The target is a MarR family winged helix-turn-helix transcriptional regulator from Bradyrhizobium jicamae. The site spans helices, strands and loops, and mixes nonpolar patches with charged side chains.

Target sequence: MSSRSDLIQELNVALRELSALSILHSQSVAHRIGLNASDLESLDLVCMCRVHTPTELMEQTGLTSGAITGVIDRLERKGYVVRKRDKIDRRKILLNATKRVQVDVEPLAEGMRKSVSAALGAHDTAALKTTLVVMIDLLDAARAAIRDLQVDPMAPRP

Starting binder sequence: SKEKIERIKKELEKFVKKFEKSIKFLKEHSDDDDPAFVEYQIKMLKKEHAAQVYIFSIRLEKAEKE

Computed backbone of the complex, before any changes:
Amino acid sequence: MSSRSDLIQELNVALRELSALSILHSQSVAHRIGLNASDLESLDLVCMCRVHTPTELMEQTGLTSGAITGVIDRLERKGYVVRKRDKIDRRKILLNATKRVQVDVEPLAEGMRKSVSAALGAHDTAALKTTLVVMIDLLDAARAAIRDLQVDPMAPRP
Amino acid sequence: SKEKIERIKKELEKFVKKFEKSIKFLKEHSDDDDPAFVEYQIKMLKKEHAAQVYIFSIRLEKAEKE
Repeated sequence: MSSRSDLIQELNVALRELSALSILHSQSVAHRIGLNASDLESLDLVCMCRVHTPTELMEQTGLTSGAITGVIDRLERKGYVVRKRDKIDRRKILLNATKRVQVDVEPLAEGMRKSVSAALGAHDTAALKTTLVVMIDLLDAARAAIRDLQVDPMAPRP
Repeated sequence: SKEKIERIKKELEKFVKKFEKSIKFLKEHSDDDDPAFVEYQIKMLKKEHAAQVYIFSIRLEKAEKE
């Protein structure tokens, strides 16, 4: 039986391991479809409708405009993304994911989703509700820690 | 605290606006796309939105008790 502080430390270790495994899974998915990890990150942003234009993609990824063009070219060549002109402002380029993503990428991600769902499904509703509250507390703590790094007066300005 | 509550409300407002923009984008720019795939994207966005709104409600409730 672990002490309370041992249990908290064990949970911290588990959280770090889960984060590392999530990164490895994403890299493995990218490799299976002939993309690098950066390309897959960009594809996910377009698929989830978090970005709609090359400018928004550049802002979300931090990549240069030249690098963004290369990323979009690779994604378009593989059939995952299409460029379209905005019907209202035809100077503006829009990015849409294609159903090819559903064919090629989603089955690779589905295994992780199914495994996680099965693991969660082994627990009763009360345990899941408690776990959700704890996860929300951890997310809030992480947000606070990130804010502290961004607003520290002694930190270099971007 | 009052500051934390306002921060969470601001985050929720931004999240709702982003969701609305995404739905509008799919509806306005899907004429040429497979309708089944566009509907799938909308369905997935709505599921994520509902889950996140619920999580925001828990965050607000906890902040009000602090």

The binder is a 66-residue minibinder with two helices joined by a loop. Every structure and binding outcome here is computed, not measured. Each design is made from, and compared with, the best so far, called the template. Substitutions are always in the binder.

We begin with phenylalanine 25 to tyrosine, phenylalanine 37 to leucine and leucine 45 to methionine, which together are predicted to hurt binding. On the first helix, Tyr25 keeps the target's His52 and Leu94 but loses Asn96. On the second, Phe37 lies against target Ala97, Thr98, Lys99 and Gln102, whereas the smaller leucine reaches only the last two. Met45 keeps target Cys49 but loses Met48. Packing thins at all three positions, so none can be singled out.

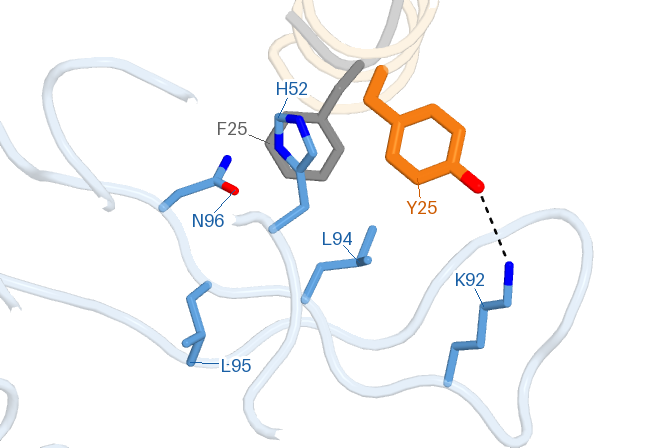
Phenylalanine 25 to tyrosine near target His52, Leu94 and Asn96, with the old side chain gray, the new one orange and target residues blue. In every panel, a dashed line is a polar contact in that particular model; the text goes by what most predictions agree on, which may be fewer bonds.

When phenylalanine 37 to aspartate, isoleucine 55 to methionine and arginine 59 to glutamate enter the second helix, predicted binding is greatly weakened. Asp37 hydrogen-bonds to the backbone of target Lys99 but gives up most of the ring's packing. Met55 adds target Leu132 to its contact with Ile136. Glu59 loses the salt bridge to target Asp140 and puts a like charge in its place. Either new acid could be costly.

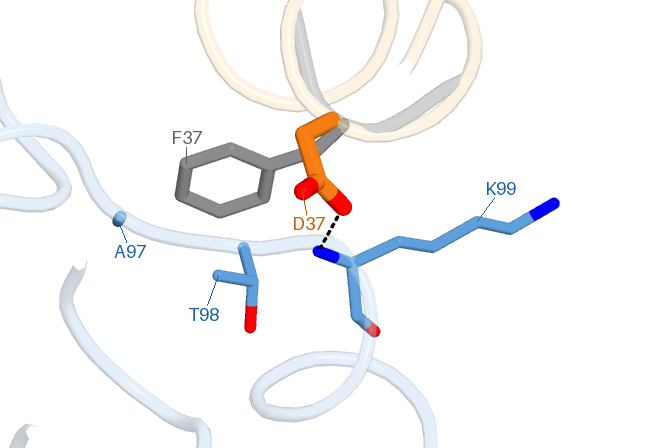
Phenylalanine 37 to aspartate near target Ala97, Thr98 and Lys99, with the old binder laid onto the new pose.

Tyrosine 40 to tryptophan, also in the second helix, strengthens modelled binding. Both rings rest on target Gln102 and Glu106, but the tyrosine's hydrogen bond to Glu106 disappears. The broader indole may cover these side chains well enough to outweigh that loss. This design becomes the template.

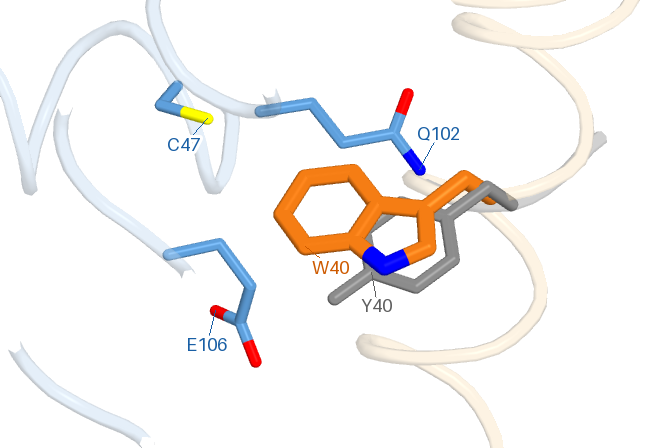
Tyrosine 40 to tryptophan beside target Gln102 and Glu106.

Carrying phenylalanine 25 to histidine, the binder is expected to attach about as firmly. The imidazole still sits against target His52 and Leu94, and a hydrogen bond replaces the packing on Asn96. This looks like an even trade, and the template keeps Phe25.

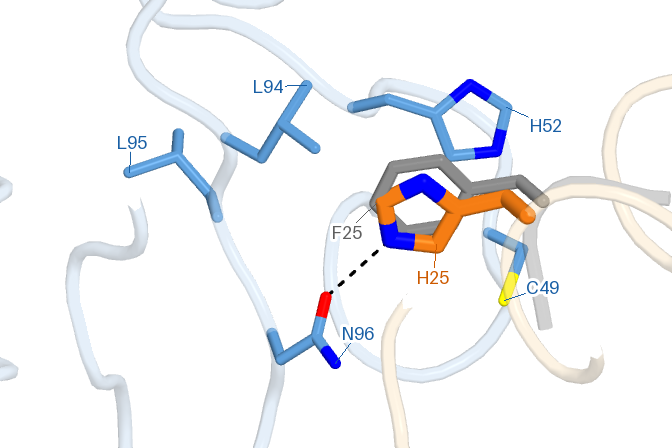
Phenylalanine 25 to histidine among target His52, Leu94 and Asn96.

Aspartate 33 to glutamine, glutamine 41 to isoleucine and lysine 62 to phenylalanine together appear to hurt predicted binding badly. Loop residue 33 exchanges a salt bridge with target Lys84 for packing on Asn96. In the second helix, Ile41 cannot make glutamine's hydrogen bond to the backbone of target Cys47, and Phe62 rests on target Val133 without the salt bridge to Asp137. Nonpolar contact apparently fails to repay these combined polar losses.

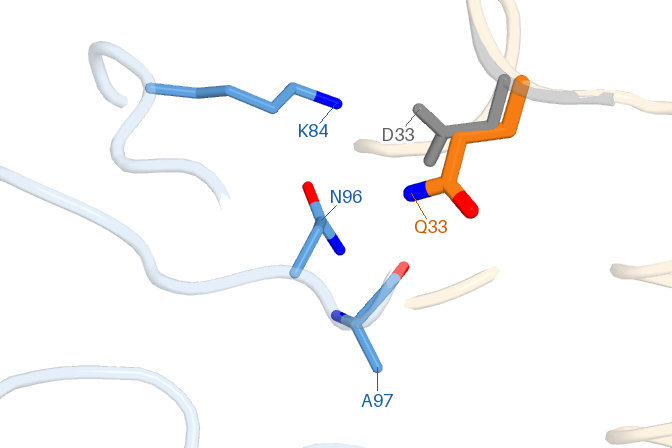
Aspartate 33 to glutamine near target Lys84 and Asn96.

With tyrosine 54 to valine in the second helix, computed binding is essentially unchanged. The tyrosine only grazes target Leu132 and the valine has no stable contact, so there is probably little to lose. Tyr54 stays.

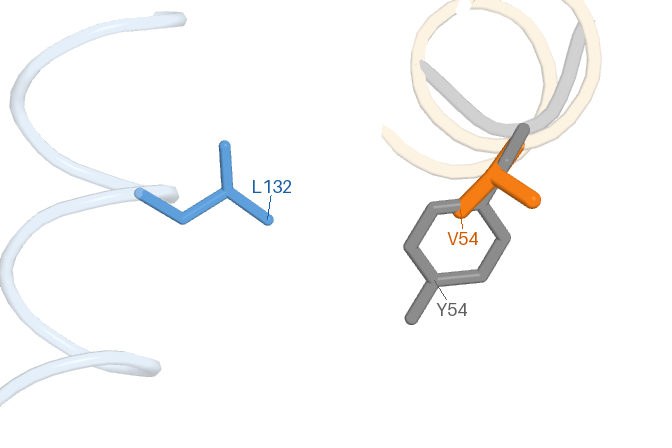
Tyrosine 54 to valine near target Leu132.

Leucine 26 to asparagine, in the first helix, weakens predicted binding. Leucine nestles against target Cys49, which the polar amide hardly reaches. The binder's His29 and Ser30 also lose hydrogen bonds to target Asn96, suggesting that the leucine helps seat its neighbors.

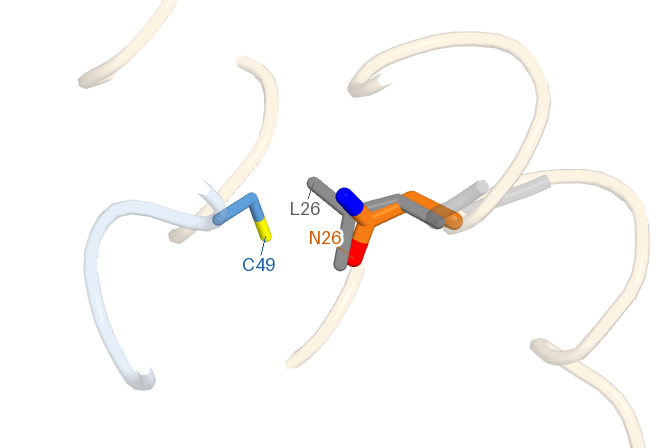
Leucine 26 to asparagine beside target Cys49.

With lysine 4 to arginine, the binder should hold equally well in the model. Near the start of the first helix, the lysine only brushes target Asp140 in this template, and arginine finds no lasting partner. The substitution is not kept.

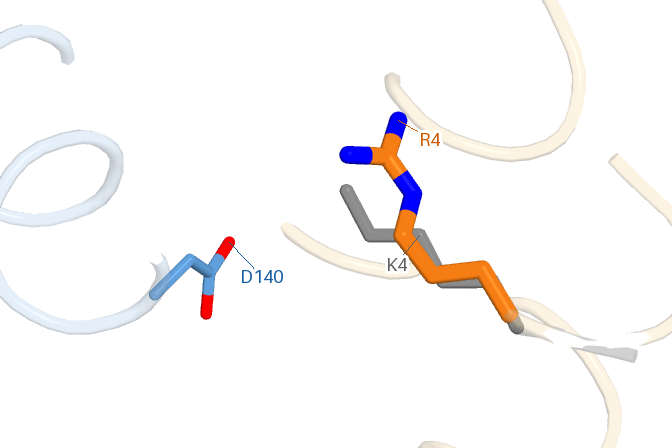
Lysine 4 to arginine near target Asp140.

Aspartate 33 to valine, leucine 45 to isoleucine and lysine 62 to arginine are together predicted to help binding. Val33 trades the salt bridge with target Lys84 for packing on Asn96. Ile45 touches both target Met48 and Cys49, where the template's leucine reaches only Met48. Arg62 preserves the salt bridge to target Asp137 while packing against it and Val133. Gln33 made the same trade as Val33 in a design that fared badly, so that trade alone does not explain the gain. All three pass into the template.

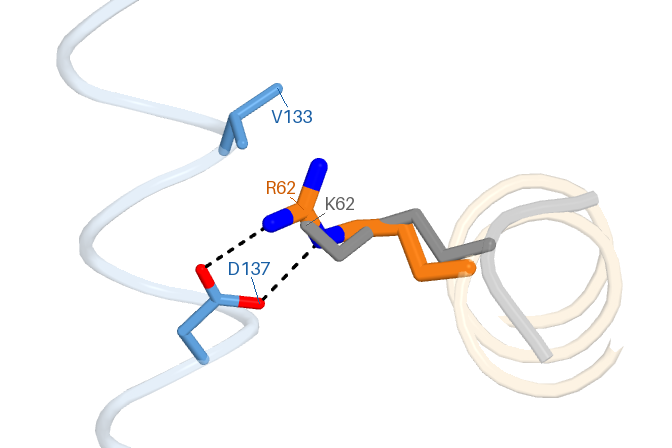
Lysine 62 to arginine beside target Val133 and Asp137.

Introducing phenylalanine 25 to arginine weakens modelled binding. Arginine keeps target His52 and gains a salt bridge to Glu56, but leaves Leu94 and Asn96 and approaches the like charge of Lys92. The ion pair seems a poor exchange for a ring against Leu94.

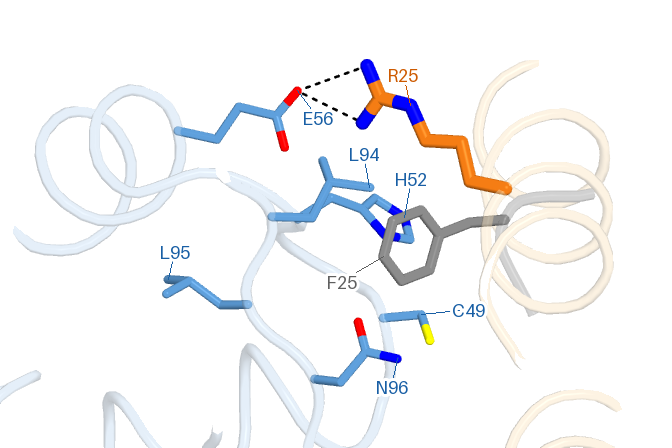
Phenylalanine 25 to arginine near target His52, Glu56 and Leu94.

Aspartate 32 to glycine, in the loop, leaves predicted binding about where it was. A salt bridge to target Lys84 goes, while the backbone of the binder's Asp31 gains a hydrogen bond to that lysine, perhaps compensating. Asp32 is retained.

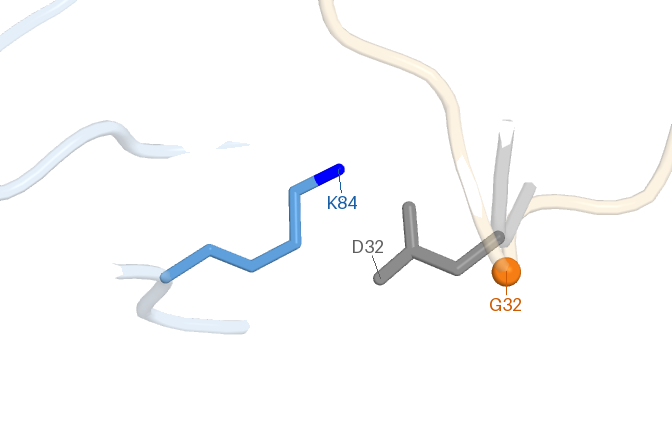
Aspartate 32 to glycine near target Lys84.

Carrying phenylalanine 25 to histidine, histidine 29 to glutamine and serine 30 to alanine, the binder is expected to attach less firmly. His25 makes the same contacts as before. At the end of the first helix, His29 packs on target Leu94 and forms backbone hydrogen bonds with Lys84 and Asn96, whereas Gln29 merely leans on Asn96. In the loop, Ala30 loses serine's faint contact with those two residues. Since His25 alone was tolerated, suspicion falls on the other substitutions.

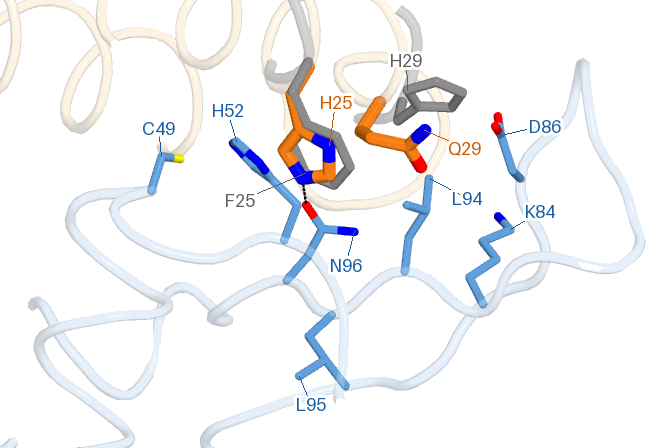
Phenylalanine 25 to histidine and histidine 29 to glutamine near target His52, Lys84, Leu94 and Asn96.

Phenylalanine 15 to tyrosine seems neutral for predicted binding. Neither ring at this first-helix position makes steady contact with the target, so the added hydroxyl presumably has nothing there to engage. Phe15 stays.

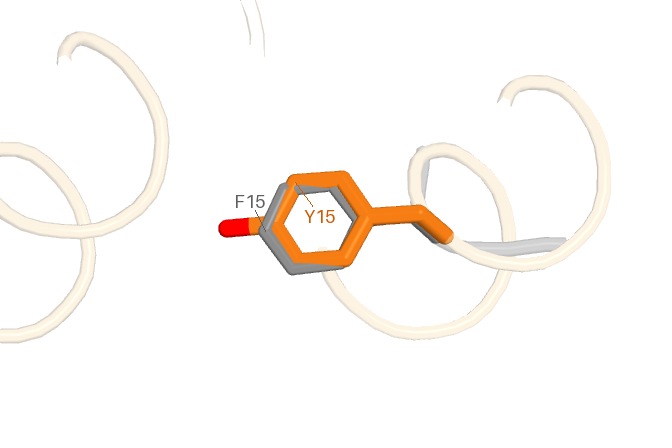
Phenylalanine 15 to tyrosine, with no target residue close enough to draw.

When leucine 26 to lysine, aspartate 31 to tyrosine and glutamine 41 to methionine are combined, computed binding falls sharply. Lys26 still touches target Cys49 and adds a hydrogen bond to Asn96. However, Tyr31 forfeits the loop's salt bridge to target Lys87, and Met41 packs on target Cys47 without hydrogen-bonding to its backbone. Those lost polar links may matter, as may the new charge beside Cys49.

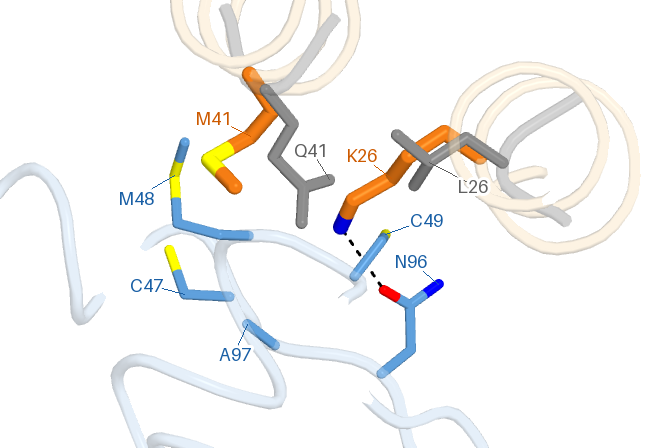
Leucine 26 to lysine and glutamine 41 to methionine near target Cys47, Cys49 and Asn96.

Aspartate 34 to tryptophan, glutamine 41 to phenylalanine and glutamate 48 to methionine greatly weaken predicted binding. In the template, loop residue Asp34 pairs with target Lys99, Gln41 bonds to the target's Cys47 backbone, and second-helix Glu48 pairs with target Arg50. The replacements cannot reproduce these links, but the variant cannot be placed reliably on the target, so its contacts are unknown.

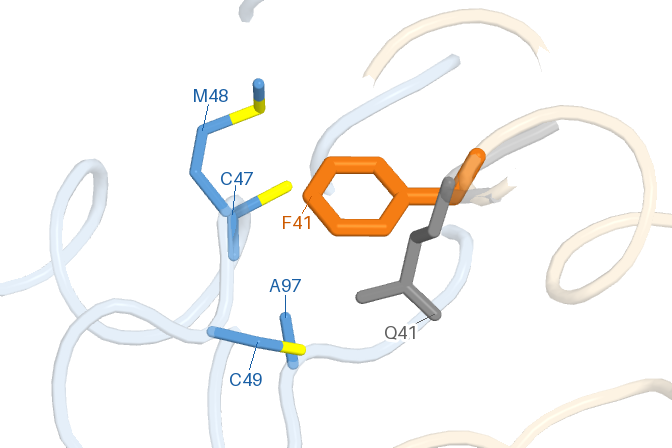
Glutamine 41 to phenylalanine near target Cys47, Met48 and Cys49, with the variant laid onto the earlier design's pose.

With phenylalanine 25 to glutamate, the binder is expected to hold less firmly. Only the contact with target His52 survives, and the binder's His29 and Val33 also lose touch with target Asn96. Both charges have now fared poorly here, suggesting a need for a ring that reaches both Leu94 and Asn96.

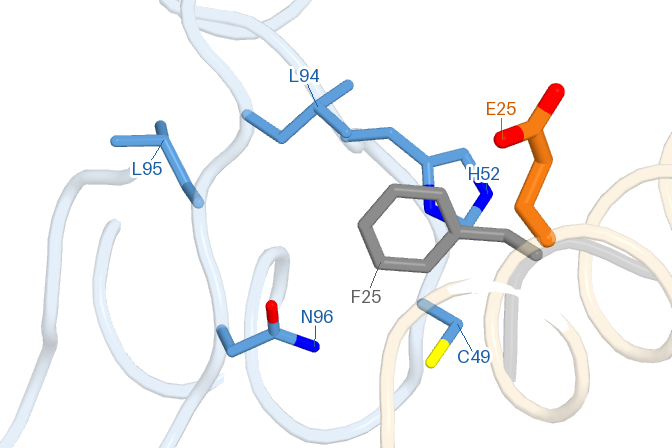
Phenylalanine 25 to glutamate near target His52, Leu94 and Asn96.

Serine 22 to alanine, phenylalanine 25 to histidine and serine 30 to alanine together seem neutral for modelled binding. Ala22, in the first helix, still packs on target Cys49 but loses the hydrogen bond to its backbone. His25 again bonds to target Asn96, and Ala30, like serine, skims target Lys84 and Asn96. The template stands. Because His25 and Ala30 are tolerated here, Gln29 is the likeliest cause of the earlier loss in their company.

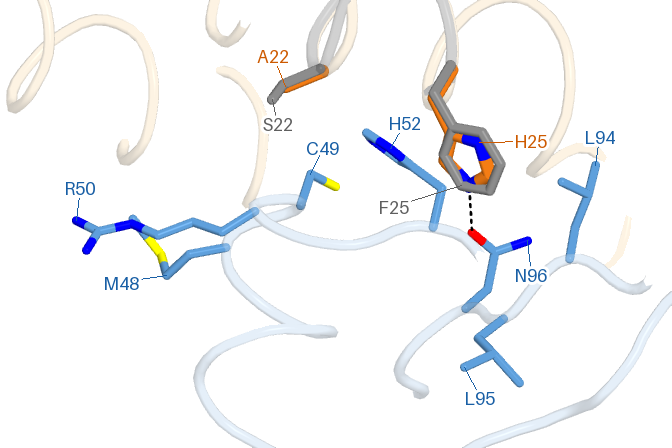
Phenylalanine 25 to histidine and serine 22 to alanine near target Cys49, His52, Leu94 and Asn96.

The best design overall carries Val33, Trp40, Ile45 and Arg62. It is predicted to bind better than the starting binder, with a confidently modelled interface.

Its sequence: SKEKIERIKKELEKFVKKFEKSIKFLKEHSDDVDPAFVEWQIKMIKKEHAAQVYIFSIRLERAEKE

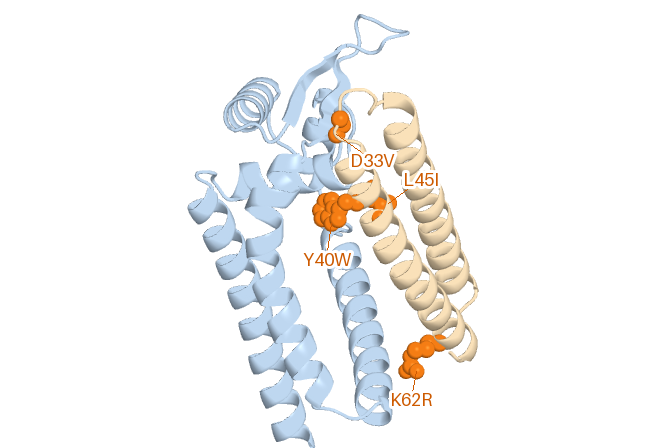
The whole final complex, with the target pale blue, the binder pale orange and side chains that differ from the start as orange spheres.

For this target, the predictions favor phenylalanine or histidine at binder position 25, against target His52, Leu94 and Asn96, with Leu26 on target Cys49 and His29 on target Leu94. Tryptophan at 40, over target Gln102 and Glu106, is the only substitution that improves predicted binding by itself. Val33, Ile45 and Arg62 are favored as a set.

Evidence from combined substitutions also supports keeping the binder's Phe37 against target residues 97 to 99, Gln41 at the target's Cys47 backbone, and complementary charges: binder Asp31, Asp34, Glu48, Arg59 and Arg62 facing target Lys87, Lys99, Arg50, Asp140 and Asp137, respectively. Binder positions 4, 15, 22, 30, 32 and 54 tolerate the changes tried. The predictions argue against a charge at 25, asparagine at 26, and trading several polar links for hydrophobic side chains at once, especially at 41, where every design lacking the glutamine fares far worse.